Substitutions in a minibinder directed at a ParE-like toxin domain

The target is a ParE-like toxin domain-containing protein from the PVC group of bacteria. The site considered spans strand residues, neighboring loops and helical positions, and mixes basic, polar and hydrophobic side chains.

Target sequence: MTSHALKSFWKCYDKLPAHIQKLADKNFALFKGNPWHPSLGFSKKGEIYTVEIGRSYRALARERNGHYYWFWIGTHEEYNKFQF

Starting binder, 93 residues: HMSLKEEIQNLLQVQIEISLFELYNALGGKITPEDMIKHPEENVKNLEDLPPGSVILSVGASFDEKKNVAKVRVHVREKNGEETDYDIEVPHQ

The two are predicted to dock like this:
């Protein structure tokens, strides 16, 4: 599974608590091996793909031609404000 | 087995779509990114003229209610170091 983390993703990532950064790193390693790993909660809303980073964080991607482009990571509360 | 050209095209298209998604949310979810880009092949065609070795520095999008179009500006640094803006109008349908 091919994944890319865009500049906008890293801007969000740099603001995260260190323990969430570590969990995100773990989850993106899991995604590479098996995007359907149950802890990821990998799903699609509209044209946006999501994964869970623990209980309180989410990451967003767009997909094109089998490549995933992660562009945002943030709190579940922020995620719930998105319109999909 | 994507070619380099296809990888660049995917990245360009995805950056436009992300900018439109961000605009959609800033507008309170009134027009979806997919509605703004009804024909992705038209967007790719509009960006196919980017010189090889170009780097996208930023993508911005706005909605012109009078014309009923999304206006997309792609700011690019070319291989020779020159920076150029490419303007695209995507009809809303």

All structures and changes in binding described here are computed, and none has been checked by measurement. Each variant is made from the template, the best design so far, and compared with it. Substitutions are always in the binder. The first template is the starting binder, which has no reliably modelled position on the target.

(1) Isoleucine 18 changes to aspartate and asparagine 25 to tyrosine, both in the first helix, where no contacts can yet be assigned. Predicted affinity decreases relative to the template. The variant also lacks a reliable pose, so contacts cannot explain the decline.

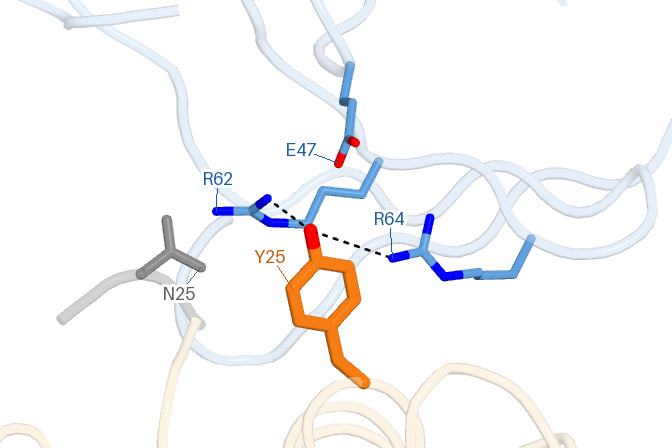
Asparagine 25 to tyrosine near target Glu47, Arg62 and Arg64, with the old side chain gray, the new one orange and target residues blue. Here and below, any dashes link polar atoms that lie close in one sampled model; the description keeps to bonds found in a majority of the models.

(2) Glutamate 7 changes to arginine and glutamine 13 to tyrosine, again first-helix positions without assignable partners. According to the prediction, this variant binds about as well as the template. Arg7 rests against target Gln83, apparently to little benefit, and Tyr13 finds no consistent partner.

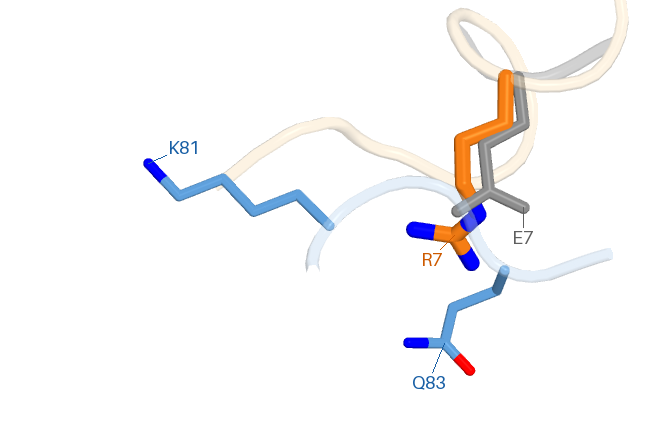
Glutamate 7 to arginine, with target Lys81 and Gln83.

(3) Glutamate 22, in the first helix, changes to methionine and glutamate 78, in the second strand, to aspartate; neither has defined contacts beforehand. The pair yields a binder predicted to be tighter, which becomes the template. Met22 lies against target Phe82, while Asp78 makes no lasting contact. A flexible nonpolar chain probably suits the aromatic ring better than a carboxylate does, although the two substitutions are not separated.

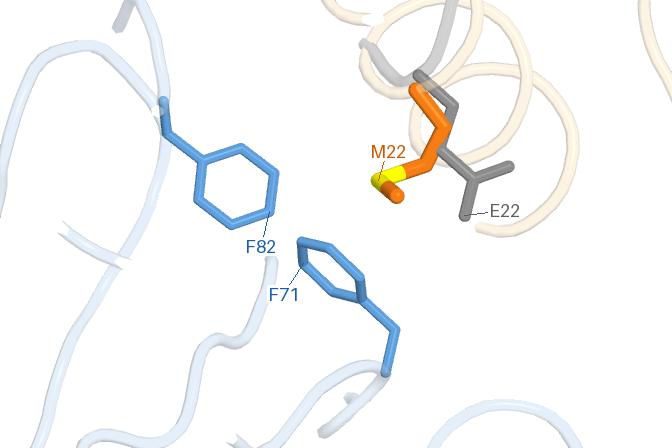
Glutamate 22 to methionine, with target Phe71 and Phe82.

(4) Glutamate 17 changes to serine and phenylalanine 21 to leucine. In the template's first helix, Glu17 forms a salt bridge with target Arg62, and Phe21 nestles among target Ile48, Phe71, Phe82 and Phe84. The predicted outcome is a large loss of affinity, and the variant cannot be placed reliably. Serine lacks the charge for the bridge, and leucine probably fills the aromatic cluster less well; either could be responsible.

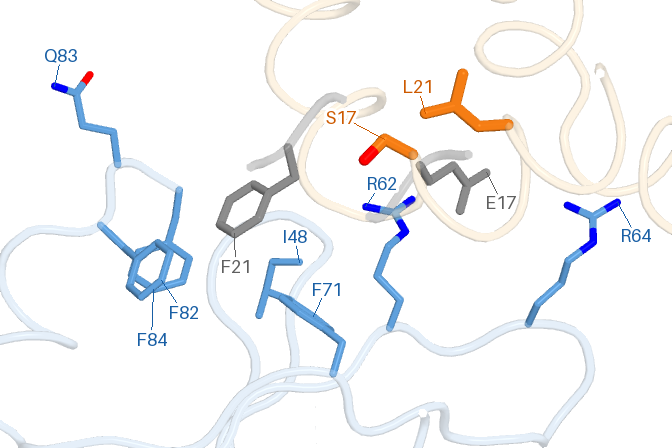
Phenylalanine 21 to leucine and glutamate 17 to serine, with target Ile48, Arg62, Phe71, Phe82 and Phe84.

(5) Proline 40 changes to alanine and glutamate 41 to glutamine, at second-helix positions with no persistent target contact. Predicted affinity roughly matches that of the template, which is retained. Ala40 still has no partner and Gln41 only grazes target Arg64, consistent with a peripheral location.

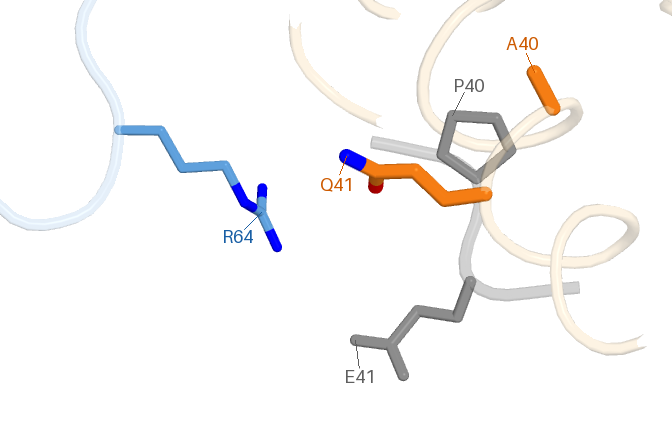
Glutamate 41 to glutamine and proline 40 to alanine, with target Arg64.

(6) Isoleucine 18, which lies against target Arg62 and Phe71, changes to lysine, and phenylalanine 21, in the aromatic cluster, to leucine. The variant is predicted to bind far worse than the template. No dependable pose remains. Lysine would bring positive charge beside the target's arginine, plausibly compounding the loss of the ring at position 21.

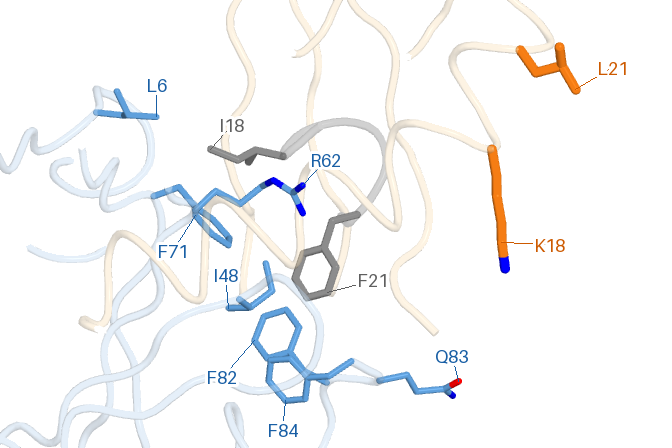
Phenylalanine 21 to leucine and isoleucine 18 to lysine, with target Ile48, Arg62, Phe71 and Phe82.

(7) Methionine 22 changes to phenylalanine and tyrosine 24 to arginine; in the template these first-helix residues touch target Phe82 and Gln83, respectively. The result is a binder expected to be looser. Phe22 reaches target Phe71, Trp72 and Phe82, and the binder's Gly29 gains a backbone hydrogen bond to target Gln83, but Arg24 only brushes target Gln83 and Phe84. Losing the tyrosine's packing may outweigh the additions, or the rigid ring at position 22 may fit less well despite its wider reach.

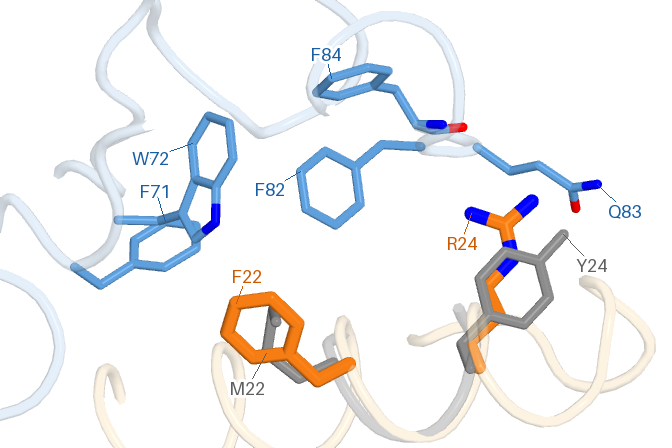
Methionine 22 to phenylalanine and tyrosine 24 to arginine, with target Phe71, Trp72, Phe82, Gln83 and Phe84.

(8) Isoleucine 18 changes to arginine and phenylalanine 21 to glutamate, at positions that share target Phe71 as a partner. The predicted outcome is a steep loss of affinity, with no credible pose. Burying charged groups against a largely hydrophobic surface is likely to be costly, because they must give up their surrounding water.

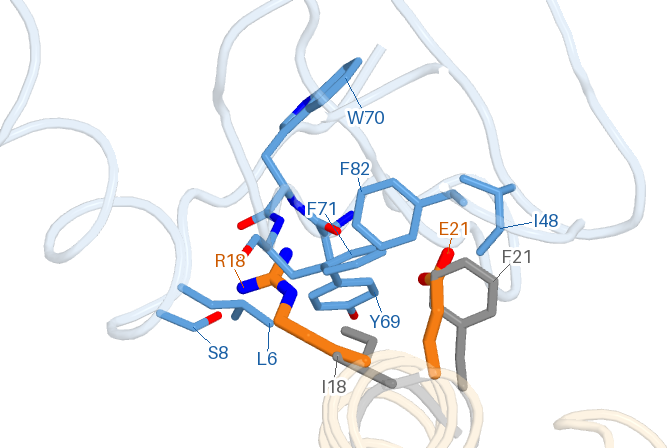
Phenylalanine 21 to glutamate and isoleucine 18 to arginine, with target Ile48, Tyr69, Phe71 and Phe82.

(9) Glutamine 13, which leans on target Arg64, changes to histidine, and phenylalanine 21, in the aromatic cluster, to asparagine. Predicted affinity falls far below that of the template. The binder's placement becomes uncertain. A small polar amide probably cannot replace the ring's nonpolar surface, though histidine may also contribute.

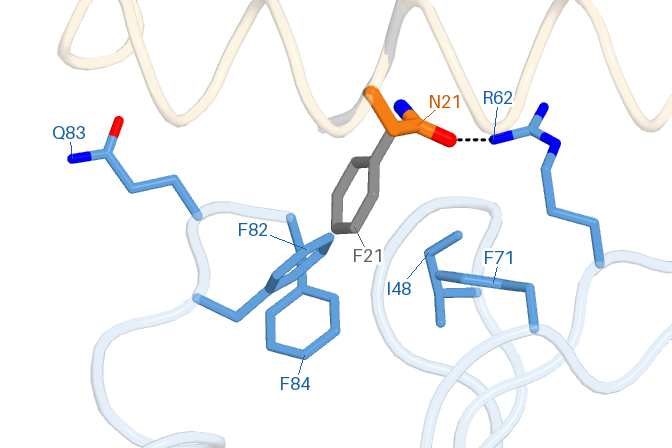
Phenylalanine 21 to asparagine, with target Ile48, Phe71, Phe82 and Phe84.

(10) Glutamate 17 changes to aspartate and asparagine 25 to tyrosine. Glu17 pairs with target Arg62, while Asn25 touches target Phe82 and hydrogen-bonds to the backbone of target Gln83. According to the prediction, the variant binds much worse than the template, and it has no well-defined pose. Aspartate keeps the charge but may be too short, and tyrosine may be too bulky to sit close to the target backbone.

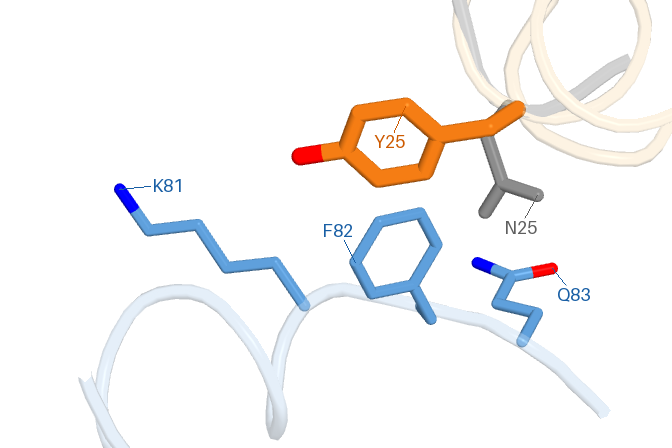
Asparagine 25 to tyrosine, with target Lys81, Phe82 and Gln83.

(11) Leucine 11, a first-helix residue against target Tyr69, changes to tyrosine, and isoleucine 18, against target Arg62 and Phe71, to arginine. These yield a binder predicted to be much looser. Its position is unresolved. The larger ring could crowd target Tyr69, and the decline fits every charged replacement of Ile18 so far, although each had a companion substitution.

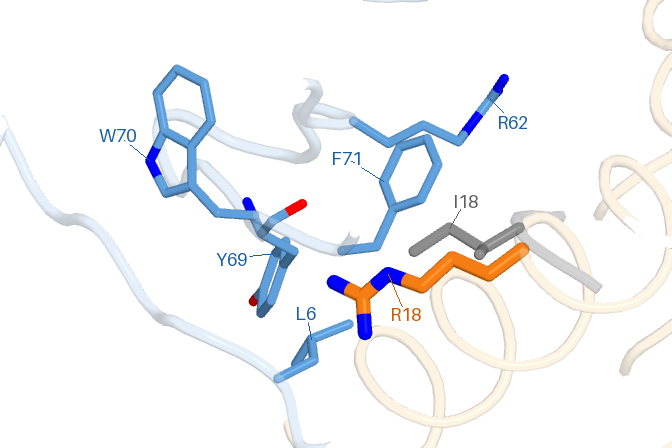
Isoleucine 18 to arginine, with target Arg62, Tyr69 and Phe71.

(12) Methionine 22, against target Phe82, changes to aspartate, and histidine 39, a second-helix residue without a regular partner, to glutamine. The predicted outcome is a loss of affinity. The modelled pose is unreliable, as it is for the starting binder with glutamate at position 22. Together these cases suggest that an acid is poorly suited to this aromatic neighbor.

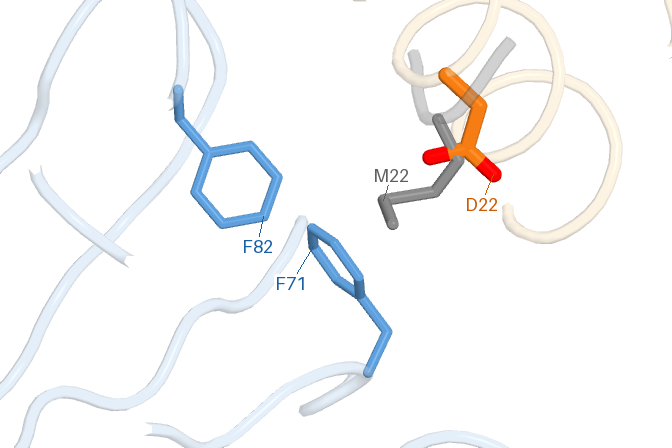
Methionine 22 to aspartate, with target Phe71 and Phe82.

(13) Proline 40, in the second helix, changes to alanine and glycine 60, in the first strand, to glutamate; neither consistently touches the target. Predicted affinity increases greatly, and this variant becomes the template. The new residues make no steady contact either, but a binder loop now engages: Glu48 meets target Lys7, and Asp49 touches target Leu6 and hydrogen-bonds to the Lys7 backbone. The effect seems indirect, perhaps through the fold or through added negative charge facing a basic site. Ala40 accompanied no gain in variant 5, which points toward Glu60 without isolating it.

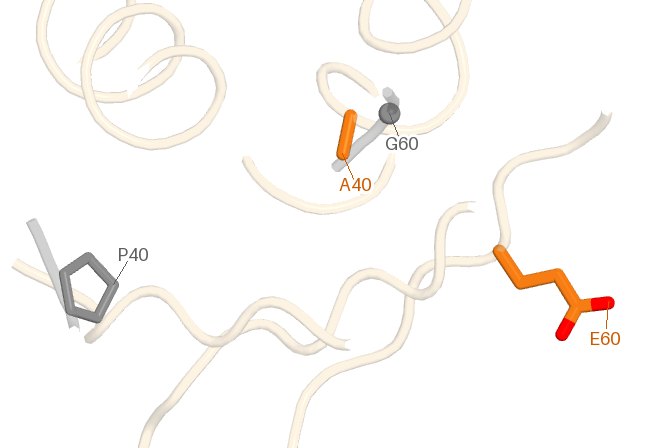
Proline 40 to alanine and glycine 60 to glutamate, with no target residue near enough to be drawn.

(14) Asparagine 10 changes to histidine and phenylalanine 21 to aspartate. Asn10, in the first helix, hydrogen-bonds to target Arg64 and Asn65, and Phe21 occupies the aromatic cluster. The variant is predicted to bind far worse than the template. His10 touches target Arg64 and hydrogen-bonds to target Tyr69. Asp21 keeps target Ile48 and forms a salt bridge with target Arg62, but loses the phenylalanines. Elsewhere, binder Glu17 gains a bridge to target Arg64 and Met22 reaches target Phe71, while binder Met2, Val14 and Asp49 lose packing. New ion pairs apparently cannot make up for the lost packing and hydrogen bonds.

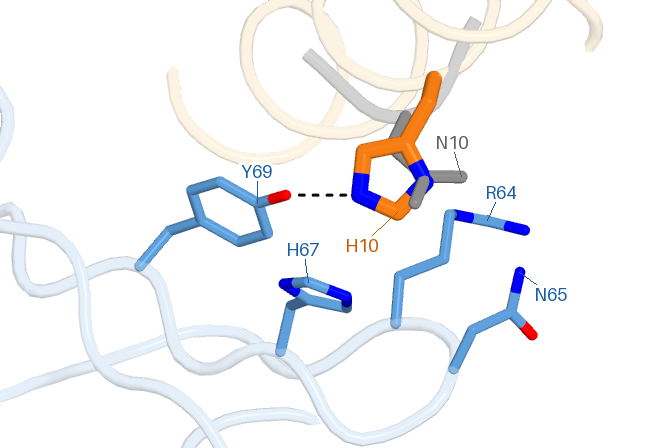
Asparagine 10 to histidine, with target Arg64, Asn65, His67 and Tyr69.

(15) Leucine 27, in the first helix, changes to lysine and valine 90, in the third strand, to isoleucine; neither has a regular target partner. They yield a binder predicted to be about equivalent to the template, and are not carried forward. Both positions remain outside the interface, which probably explains the tolerance.

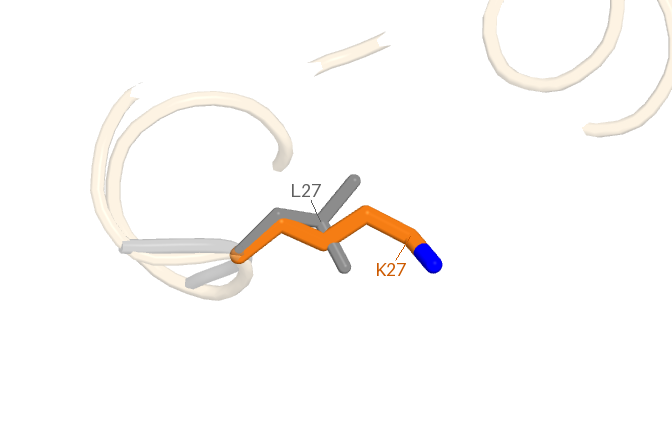
Leucine 27 to lysine, with no target residue within drawing distance.

(16) Asparagine 25 changes to serine and aspartate 49 to valine. Asn25 engages target Phe82 and the Gln83 backbone, while Asp49, in the loop, touches target Leu6 and Lys7 and hydrogen-bonds to the latter's backbone. The predicted outcome is a large loss of affinity. Ser25 preserves both interactions, but Val49 disengages, and binder Glu48 also loses target Lys7. Release of the loop is the likelier cause, since valine's side chain cannot accept a hydrogen bond.

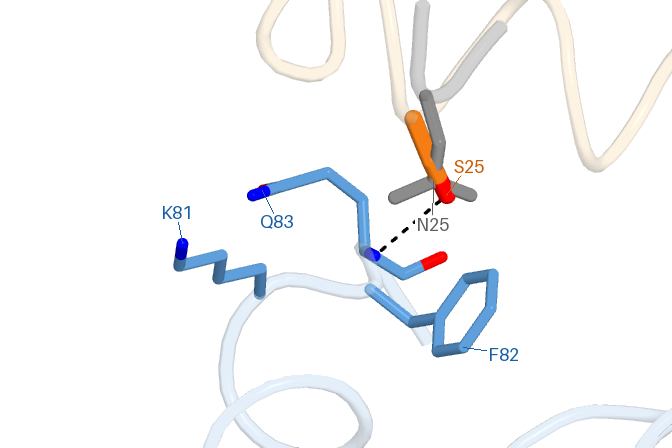
Asparagine 25 to serine, with target Lys81, Phe82 and Gln83.

The best design overall is variant 13, which has a confidently modelled interface and is predicted to bind far better than the starting binder. It carries glutamate 22 to methionine, proline 40 to alanine, glycine 60 to glutamate and glutamate 78 to aspartate.

Final binder: HMSLKEEIQNLLQVQIEISLFMLYNALGGKITPEDMIKHAEENVKNLEDLPPGSVILSVEASFDEKKNVAKVRVHVRDKNGEETDYDIEVPHQ

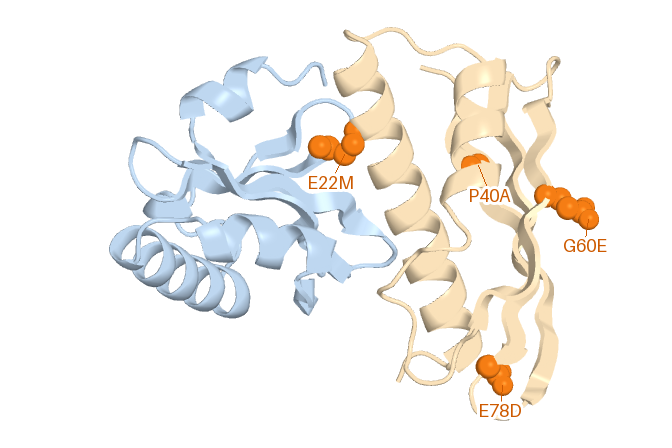
The final complex, with the target pale blue, the binder pale orange and side chains that differ from the start as orange spheres.

Because substitutions come in pairs, preferences at single positions are inferred. The predictions favor a binder helix with a nonpolar center: an aromatic ring at position 21 among target Ile48, Phe71, Phe82 and Phe84, isoleucine at 18 against target Phe71, and methionine at 22 against target Phe82. Binder Leu11 and Val14 extend this surface to target Tyr69.

Around that center, the predictions favor glutamate at 17 for target Arg62, asparagine at 10 for target Arg64 and Asn65, tyrosine at 24 against target Gln83, and a compact hydrogen-bonding residue at 25 for the Gln83 backbone. The acidic binder loop of Glu48 and Asp49 adds a second anchor at target Leu6 and Lys7, appearing once Ala40 and Glu60 are both present. They disfavor charge at 18 or 21, a smaller residue at 21, an acid at 22, a shorter side chain at 17, tyrosine at 11 or 25, and a nonpolar residue at 49.